Antibody Fv variants against the Holliday junction resolvase RusA

A proline near the end of a helix marks this site on RusA, a prophage-encoded endonuclease that resolves Holliday junctions. A loop rich in charged residues follows it, and a strand and the end of another helix lie nearby. All structures and binding effects described here were predicted by computation, and none was measured.

Target sequence: MNQTIEFFITMRVPTVTHQEKKVSVVNGKPHFYEPPELADARNKFETYFAPHRPEKPFTGTVRLMTKWLFPVTGKHRSGEYKATKPDTDNMIKLLKDVMTKLEFWGDDAQVASEITEKFWSDRQGIYVKIEKV

Starting Fv: VH: QVQLVQSGAEVKKPGASVKVSCKAFGYTSTRYLIHWVRQAPGQGLEWVGWIYVKLGITRYAQKFQGRVTMTRDTSISTAYMELSRLRSDDTAVYYCARGQGYTLLGIVSWGQGTMVTVSS VL: DIQMTQSPSSVSASVGDRVTIACQASQYIFSNLNWYQQRPGKAPQLLIYKASNLQSGVPSRFSGSGSGTDFTLTINSLQPEDFATYYCQQSEDGAYTFGGGTKLEIK

Modelled complex:
Amino acid sequence: MNQTIEFFITMRVPTVTHQEKKVSVVNGKPHFYEPPELADARNKFETYFAPHRPEKPFTGTVRLMTKWLFPVTGKHRSGEYKATKPDTDNMIKLLKDVMTKLEFWGDDAQVASEITEKFWSDRQGIYVKIEKV
Amino acid sequence: QVQLVQSGAEVKKPGASVKVSCKAFGYTSTRYLIHWVRQAPGQGLEWVGWIYVKLGITRYAQKFQGRVTMTRDTSISTAYMELSRLRSDDTAVYYCARGQGYTLLGIVSWGQGTMVTVSS
Amino acid sequence: DIQMTQSPSSVSASVGDRVTIACQASQYIFSNLNWYQQRPGKAPQLLIYKASNLQSGVPSRFSGSGSGTDFTLTINSLQPEDFATYYCQQSEDGAYTFGGGTKLEIK
């Protein structure tokens, strides 16, 4: 069949990103490690996305569309674009790493088309659409 | 020809732990979830959690967080569910189960069930 | 976790009747809802997947409909073997949550 997946994950959108990895010194040498907050976000992505993986990984060229929905605050309205932190590139990088690990595709380089949007919304979570181009 | 065969019935005292096994036959791939679902006598189905066999990633129902551990041994195609600090209301039949391929298509293969009785 | 509310909790019906069972999700789940039949002493059996798709080997008198938060299982022309307990189950958020069940009894 045409390989298209579409779903919505209801969850609090994590704000911790790859750029928050930490370094410590062990036996006089630098040691890079993932802070607990980042590990928690990665774990949530893994557990929420695993049931949505395709039976077979996407092959060829992939378009990935994500809509990141943050709860309305202040004077913002549902459906309005969110023009504040977190940055879209930071959010999508963690998710693509997880989706590659879960074998949505063989290599995230296959994602040649990537549309990432962030909104204020009455609902919070992540809308995802994946299709072959 | 997928079959799931579970370990036998268990009788436990409150405060103990139980570990139920689920052996999968007829599979050559590890790209699947094993669900654990329980049913107390006369009650409905209650999802306990799942484990993704290939990577060992788990998700547990909030009610069981801190008391359940799901593991697997891919070399013998076996998944395990361990439930600790047992209470009398943990008395139930525990099923392991999986869907064919993509799990959003529902659960089509169920083990025979393992009765766990917790009595004082 | 997403909660599933199933109604009614039991229903009495006669052979030949049309029976409708409802299931409501606490959050939007698209069409990621499955229906199961469980006969006494047996493991559940999948009837409907993705809200409306009939599982192989299931009689055509079973049908499912709905999307979003409200879903329905319909049994047309009830047969003696249909007296069982029916469960809905969502799979949207990675936690697989069952409804409380609907017991269908002969009357």
């Amino acid at each position: 069949m045409n390989q298209t997946i579409e779903f919505f994950i209801t969850m609090r959108v994590p704000t911790v990103t790859h750029q928050e990895k930490k370094v410590s010194v062990v036996n006089g040498k630098p040691h890079f490690y993932e802070p607990p907050e980042l590990a928690d976000a990665r774990n949530k992505f893994e557990t929420y996305f695993a049931p949505h993986r395709p039976e077979k990984p996407f092959t060829g060229t992939v378009r990935l569309m994500t809509k990141w929905l943050f709860p309305v605050t202040g004077k913002h309205r549902s459906g309005e674009y969110k023009a504040t932190k977190p940055d879209t590139d930071n959010m999508i990088k963690l998710l693509k790493d997880v989706m590659t690990k879960l074998e949505f595709w063989g290599d995230d380089a296959q994602v040649a088309s990537e549309i990432t949007e962030k909104f204020w919304s009455d609902r919070q979570g992540i809308y995802v659409k994946i299709e072959k181009v | 020809q997928v079959q799931l065969v579970q370990s036998g019935a268990e009788v436990k005292k409150p405060g103990a732990s139980v570990k139920v096994s689920c052996k999968a036959f007829g599979y050559t791939s590890t790209r699947y979830l094993i669900h654990w679902v329980r049913q107390a006598p006369g009650q409905g189905l209650e999802w306990v959690g799942w484990i993704y066999v290939k990577l060992g990633i788990t998700r547990y129902a909030q009610k069981f967080q801190g008391r359940v551990t799901m593991t697997r041994d891919t070399s013998i195609s076996t998944a395990y569910m361990e439930l600790s600090r047992l209470r009398s209301d943990d008395t139930a039949v525990y099923y392991c189960a999986r869907g064919q391929g993509y799990t959003l298509l529902g659960i089509v293969s169920w083990g025979q069930g393992t009765m766990v009785t917790v009595s004082s | 976790d997403i909660q599933m509310t199933q109604s009614p909790s039991s229903v009495s019906a006669s052979v030949g009747d049309r029976v409708t069972i409802a299931c409501q999700a606490s959050q939007y789940i698209f069409s990621n809802l499955n229906w199961y039949q469980q006969r006494p002493g047996k493991a559940p059996q999948l009837l409907i997947y993705k809200a409306s798709n009939l599982q192989s080997g299931v009689p055509s008198r079973f049908s499912g409909s709905g999307s979003g938060t409200d879903f329905t299982l319909t049994i047309n022309s009830l047969q003696p073997e249909d007296f069982a307990t029916y469960y809905c189950q969502q799979s949207e958020d990675g936690a697989y949550t069952f409804g409380g069940g609907t017991k269908l009894e002969i009357k």

HC and LC denote the binder's heavy and light chains, each numbered sequentially rather than by an antibody scheme. In the starting model, HC loops covered the proline, target P51, and its surroundings, while LC loops reached the strand bearing target F8 and T10. Each candidate was made from, and compared with, the best design so far, called the parent.

(1) HC L33→K replaced a leucine that rested against target P51. The candidate was predicted to bind far more weakly, and no reliable pose was obtained. Burying a charge against the nonpolar proline ring was the likely cost.

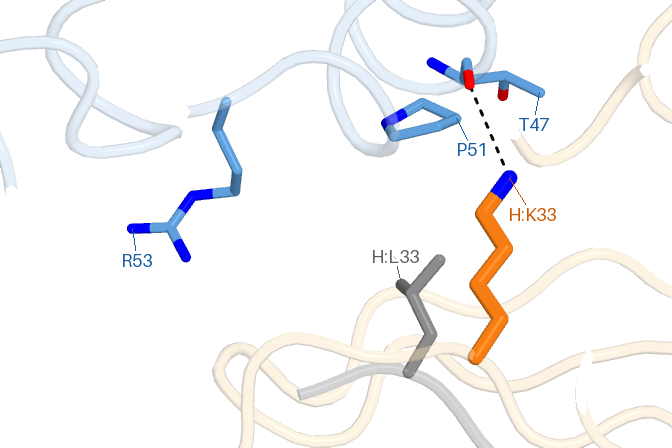
HC L33→K is shown with target T47, P51 and R53, with the old side chain in gray, the new one in orange and target residues in blue. Each close-up shows one of several predicted models, with close polar atoms joined by dashes; only those that persist from model to model count as bonds in the text.

(2) LC E92→F changed a glutamate that lay against target F8 and hydrogen-bonded to its backbone, with a further backbone hydrogen bond involving target H52. This mutation was expected to reduce affinity. The phenylalanine touched only target T10, suggesting that a ring could not make up for a polar group at the strand.

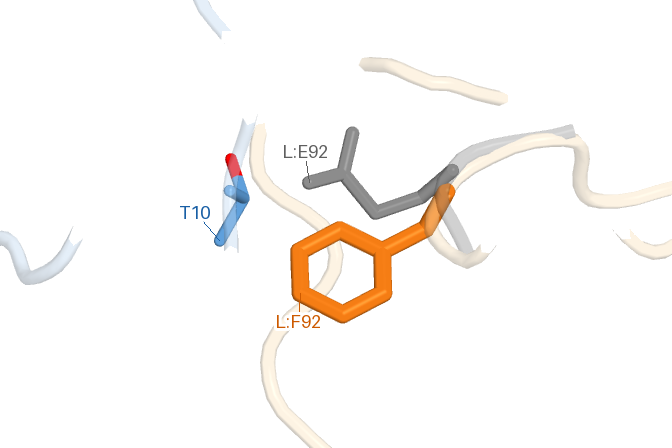
LC E92→F is shown with target T10, the old binder overlaid on the new pose.

(3) HC I57→P altered a CDR-H2 residue in contact with target E46. The candidate ranked lower and could not be placed on the target with confidence. Proline restricts the backbone and lacks an amide hydrogen, so it may have distorted the loop.

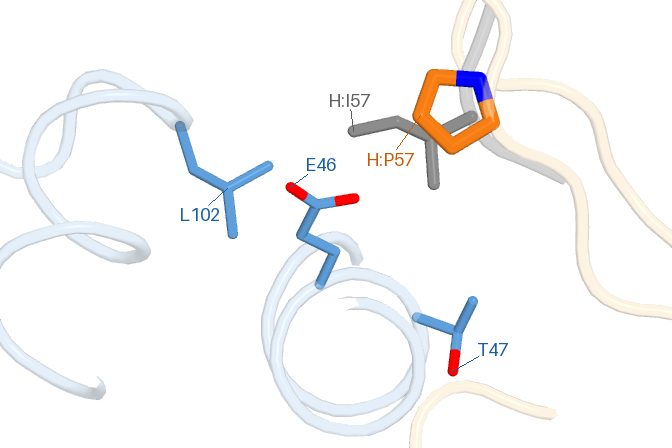
HC I57→P is shown with target E46, T47 and L102, the variant overlaid on the parent's pose.

(4) HC L104→M exchanged a CDR-H3 leucine that leaned on target H52. The exchange was predicted to be harmless but brought no clear gain, and the parent was kept. Methionine held the same contact, as might be expected of a similarly sized nonpolar residue. Elsewhere, HC Y102 reached target I5 and HC R31 lost touch with target P57.

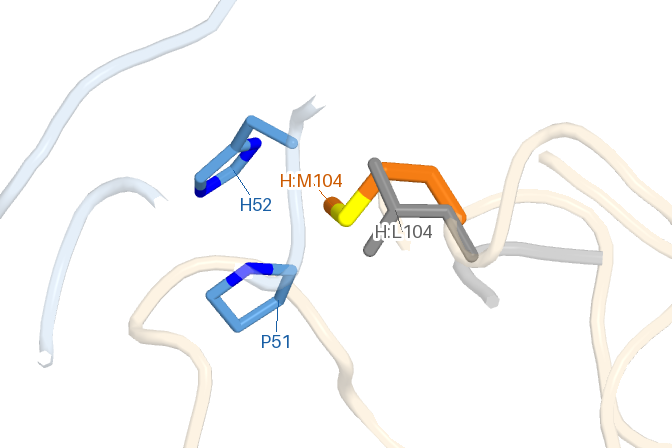
HC L104→M is shown with target P51 and H52.

(5) HC W50→I removed a tryptophan spanning target T47, A50 and P51. It was predicted to be severely damaging. No dependable pose emerged, plausibly because isoleucine was too small to cover the helix face as the broad indole had.

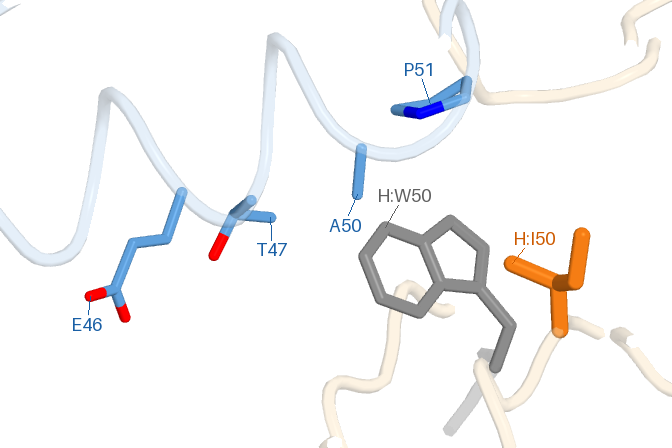
HC W50→I is shown with target E46, T47, A50 and P51.

(6) LC F30→L replaced a ring that sat against target F7 and F8. Predicted binding was essentially unchanged, and the mutation was not carried forward. Leucine touched both phenylalanines, although HC R31 lost its contact with target P57. Nonpolar bulk apparently sufficed here without aromaticity.

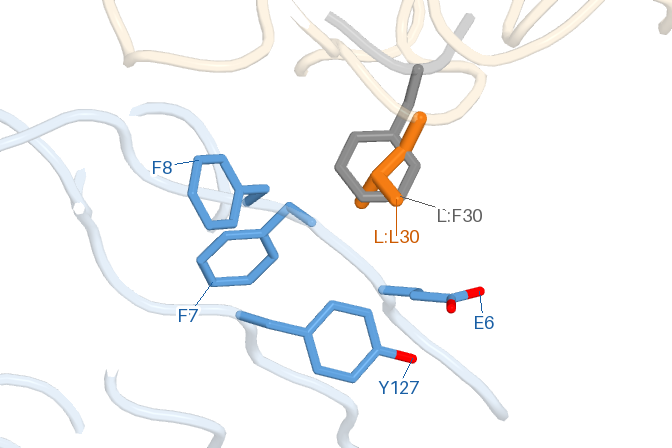
LC F30→L is shown with target E6, F7, F8 and Y127.

(7) LC Q27→S shortened a side chain that touched and hydrogen-bonded to target T10. It was predicted to be tolerated, ranking about level with the parent, which was retained. Serine made no lasting contact, but LC E92 gained a hydrogen bond to target T10 and may have compensated.

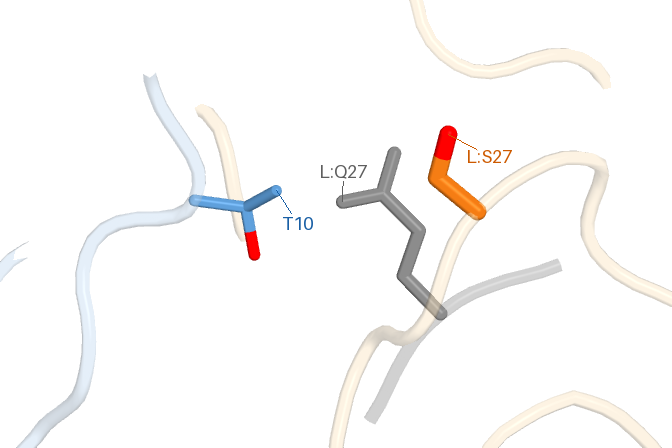
LC Q27→S is shown with target T10.

(8) HC R31→Q changed a CDR-H1 arginine that formed a salt bridge with target E103, lay against P57 and hydrogen-bonded to the backbone of P54, E55 and E103. It also shared a backbone hydrogen bond with target R53, whose like charge was close by. The mutation was expected to reduce affinity greatly, and the pose became uncertain. Any relief of repulsion was probably outweighed by losing the guanidinium group, which can pair with an acid while donating several hydrogen bonds.

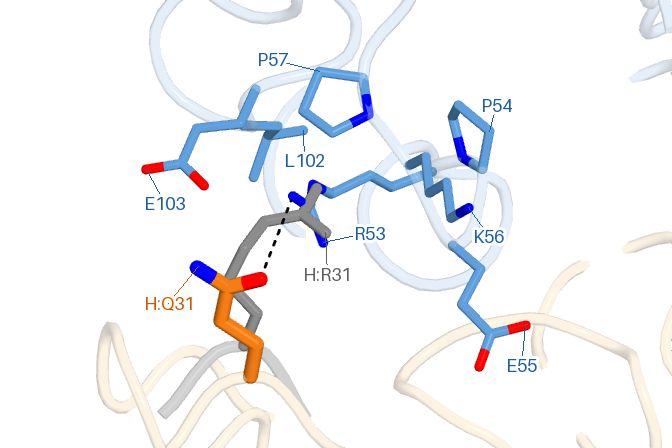
HC R31→Q is shown with target R53 to P57, L102 and E103.

(9) LC G94→P substituted a CDR-L3 glycine that only grazed target P51. The candidate was predicted to bind more tightly and became the parent. The new ring settled against target T47 and Y48, while HC R59 stopped packing against Y48 and LC E92 gained a hydrogen bond to target T10. Proline likely added nonpolar surface at the helix and may also have stiffened the loop.

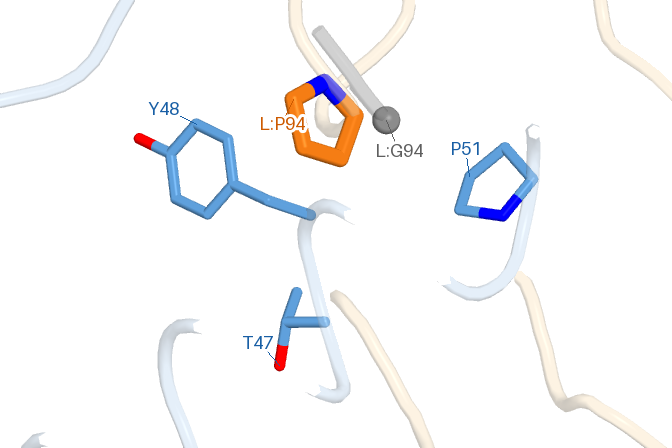
LC G94→P is shown with target T47, Y48 and P51.

(10) HC I57→Y enlarged a residue that, in this parent, lightly brushed target E46, T47 and L102. The change was predicted to be harmful. Tyrosine met target T47 and the binder shifted, bringing LC F30 onto target E6, F7 and Y127. HC R31 lost its bonds to the backbone of target P54 and E103, and HC L33 parted from target R53. The ring seemingly fitted only at the expense of better contacts.

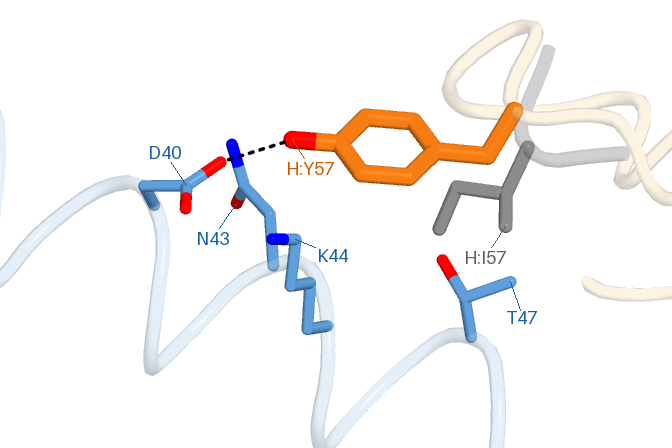
HC I57→Y is shown with target D40, N43, K44 and T47, the old binder overlaid on the new pose.

(11) LC Y96→P replaced a CDR-L3 tyrosine in marginal contact with target P51. Weaker binding was predicted. Proline made no stable target contact, and HC L33 no longer reached target R53. The tyrosine's own contact hardly explained the result, so it may have supported neighbouring loops.

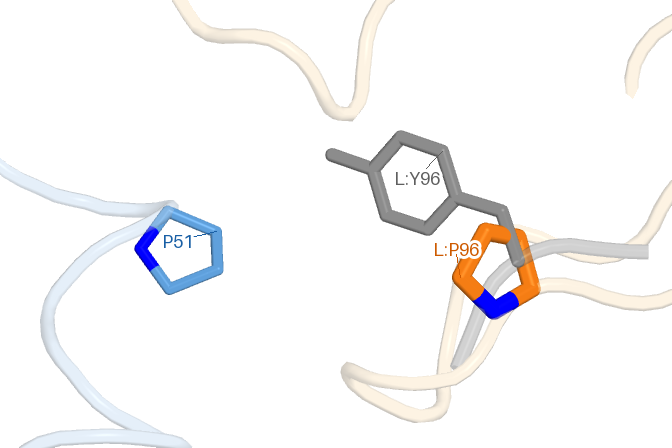
LC Y96→P is shown with target P51.

(12) HC Y102→G removed a CDR-H3 ring that rested on target H52. This mutation was expected to enhance affinity, and it joined LC G94→P in the parent. The glycine formed main-chain hydrogen bonds with the backbone of target H52 and R53, and HC L105 came to lie against target P51 and H52. Without the bulky ring, the loop could probably settle more comfortably against the target.

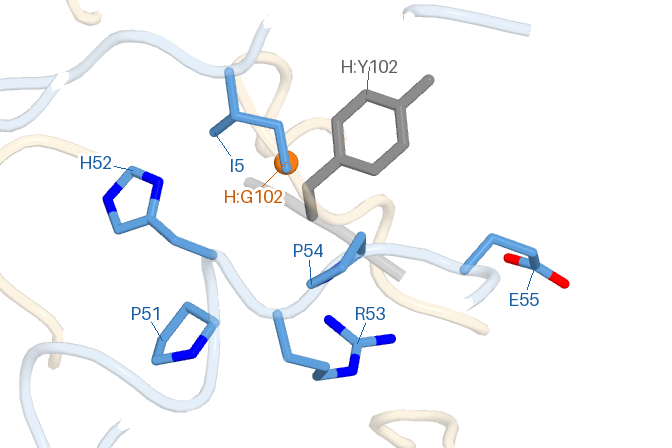
HC Y102→G is shown with target I5 and P51 to E55.

(13) HC G102→K added a side chain to the glycine bonded to the backbone of target H52 and R53. The candidate ranked about the same, and glycine was kept. Lysine lacked those bonds and merely skimmed target I5 and E55. HC L105 left target P51 and H52, while HC L104 picked up H52. The earlier gain thus seemed to owe more to removing tyrosine than to glycine's particular bonds.

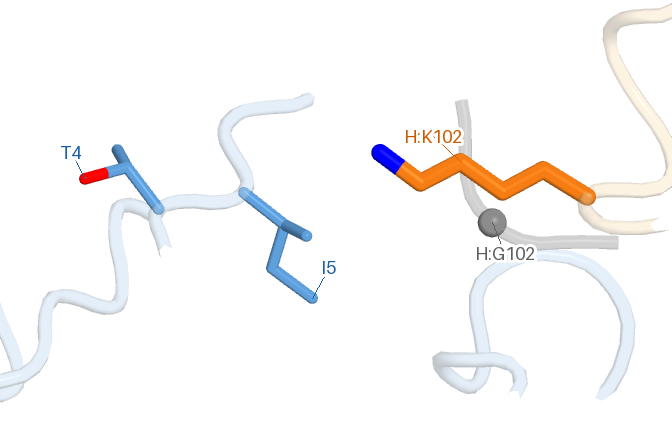
HC G102→K is shown with target T4 and I5, the old binder overlaid on the new pose.

(14) HC T103→S took a methyl group from a threonine that hydrogen-bonded to the backbone of target E6. The candidate was predicted to bind more weakly. Serine scarcely reached target P51, HC G102 lost its main-chain bond with target R53, and HC L104 replaced HC L105 on target P51 and H52. Threonine's branching may have helped to hold the shape of CDR-H3.

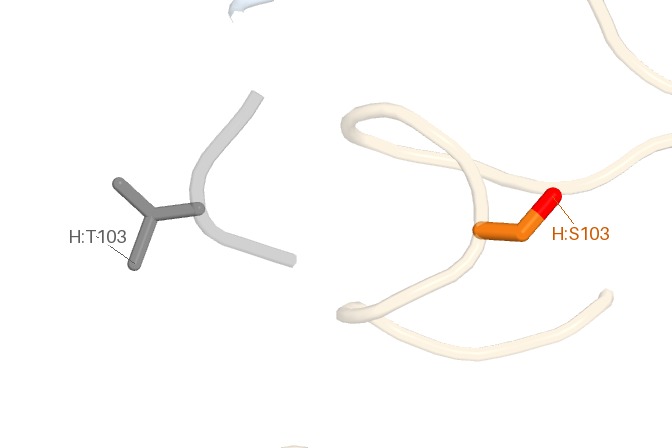
HC T103→S is shown with the old binder overlaid on the new pose and no target residue near enough to draw.

(15) HC R31→K exchanged the arginine that still paired with target E103, touched P57 and bonded to the backbone of P54, E55 and E103. The exchange was predicted to be very harmful. Lysine kept the salt bridge and made a backbone hydrogen bond with target R53, but lost the arginine's other contacts. In the shifted pose, HC I57, Q100 and T103 gained contacts, while HC K54 and L105 lost packing. Together with the glutamine result, this suggested that neither charge nor polarity alone could replace the guanidinium group.

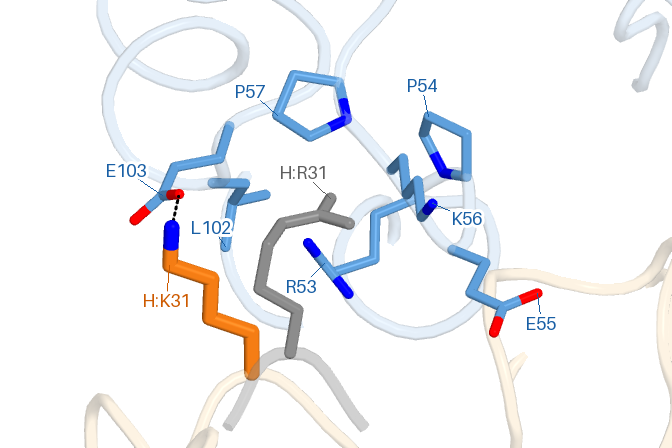
HC R31→K is shown with target R53 to P57, L102 and E103.

(16) LC E92→Q neutralized a glutamate that now hydrogen-bonded only to target T10. The mutation was predicted to be advantageous and was carried into the parent. Glutamine kept that bond and added one to the backbone of target F8. An amide can both donate and accept hydrogen bonds, which probably suited the strand better than a carboxylate or the earlier phenyl ring.

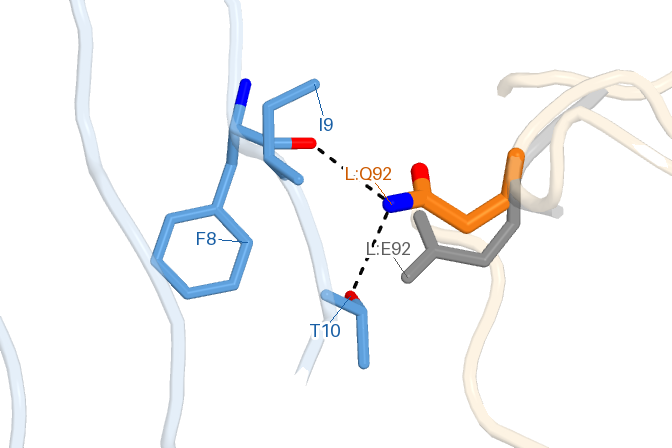
LC E92→Q is shown with target F8, I9 and T10.

(17) LC Y96→D put an acid in place of the tyrosine that faintly touched target P51. The candidate ranked far lower. Aspartate found no steady partner on the target, HC L105 left target P51, and LC Y28 and F30 both lost target R123. New contacts arose from HC R59 to target T47 and Y48 and from HC L104 to target I5. As with proline, lost support for the loops was a plausible cause, perhaps compounded by a poorly accommodated charge.

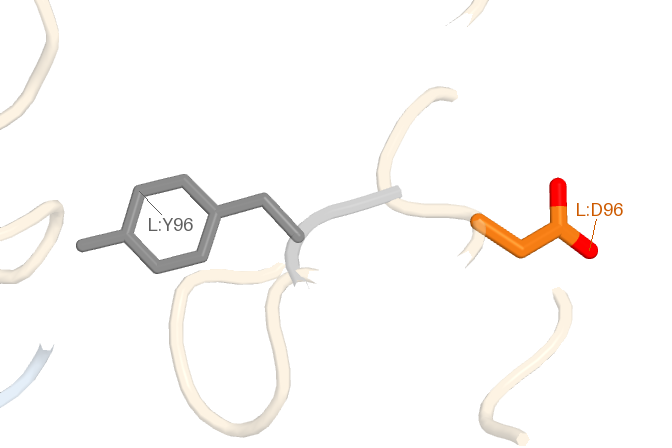
LC Y96→D is shown with the old binder overlaid on the new pose and no target residue near enough to draw.

The best design overall was candidate 16, carrying LC G94→P + HC Y102→G + LC E92→Q. It was predicted to bind far more tightly than the starting Fv, and its interface was modelled with confidence.

Final Fv: VH: QVQLVQSGAEVKKPGASVKVSCKAFGYTSTRYLIHWVRQAPGQGLEWVGWIYVKLGITRYAQKFQGRVTMTRDTSISTAYMELSRLRSDDTAVYYCARGQGGTLLGIVSWGQGTMVTVSS VL: DIQMTQSPSSVSASVGDRVTIACQASQYIFSNLNWYQQRPGKAPQLLIYKASNLQSGVPSRFSGSGSGTDFTLTINSLQPEDFATYYCQQSQDPAYTFGGGTKLEIK

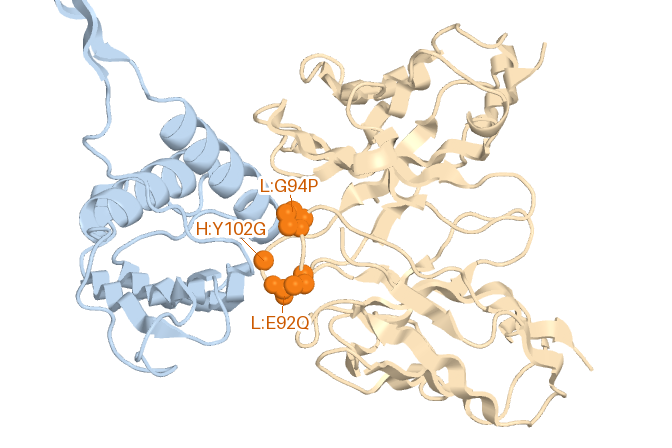
The whole final complex is shown with the target in pale blue, the binder in pale orange and the side chains that differ from the start as orange spheres.

The predictions favored a binder anchored by arginine at HC 31, engaging target E103 and the loop backbone at P54 and E55, and by nonpolar cover for target P51 from leucine at HC 33 and tryptophan at HC 50. Around this core, they favored proline at LC 94 against target T47 and Y48, a neutral amide at LC 92 beside target F8 and T10, and glycine at HC 102, where flexible lysine did about as well. HC Y52, K54 and L55 also contacted the target around K101 to E103, but were not varied.

There was some latitude at HC 104, LC 27 and LC 30, whereas HC I57, HC T103 and LC Y96 were better retained despite sparse direct contacts. The computed results argued against introducing charge at HC 33 or LC 96, proline at HC 57 or LC 96, and aromatic bulk at HC 57, HC 102 or LC 92, and against treating lysine as a substitute for the anchoring arginine.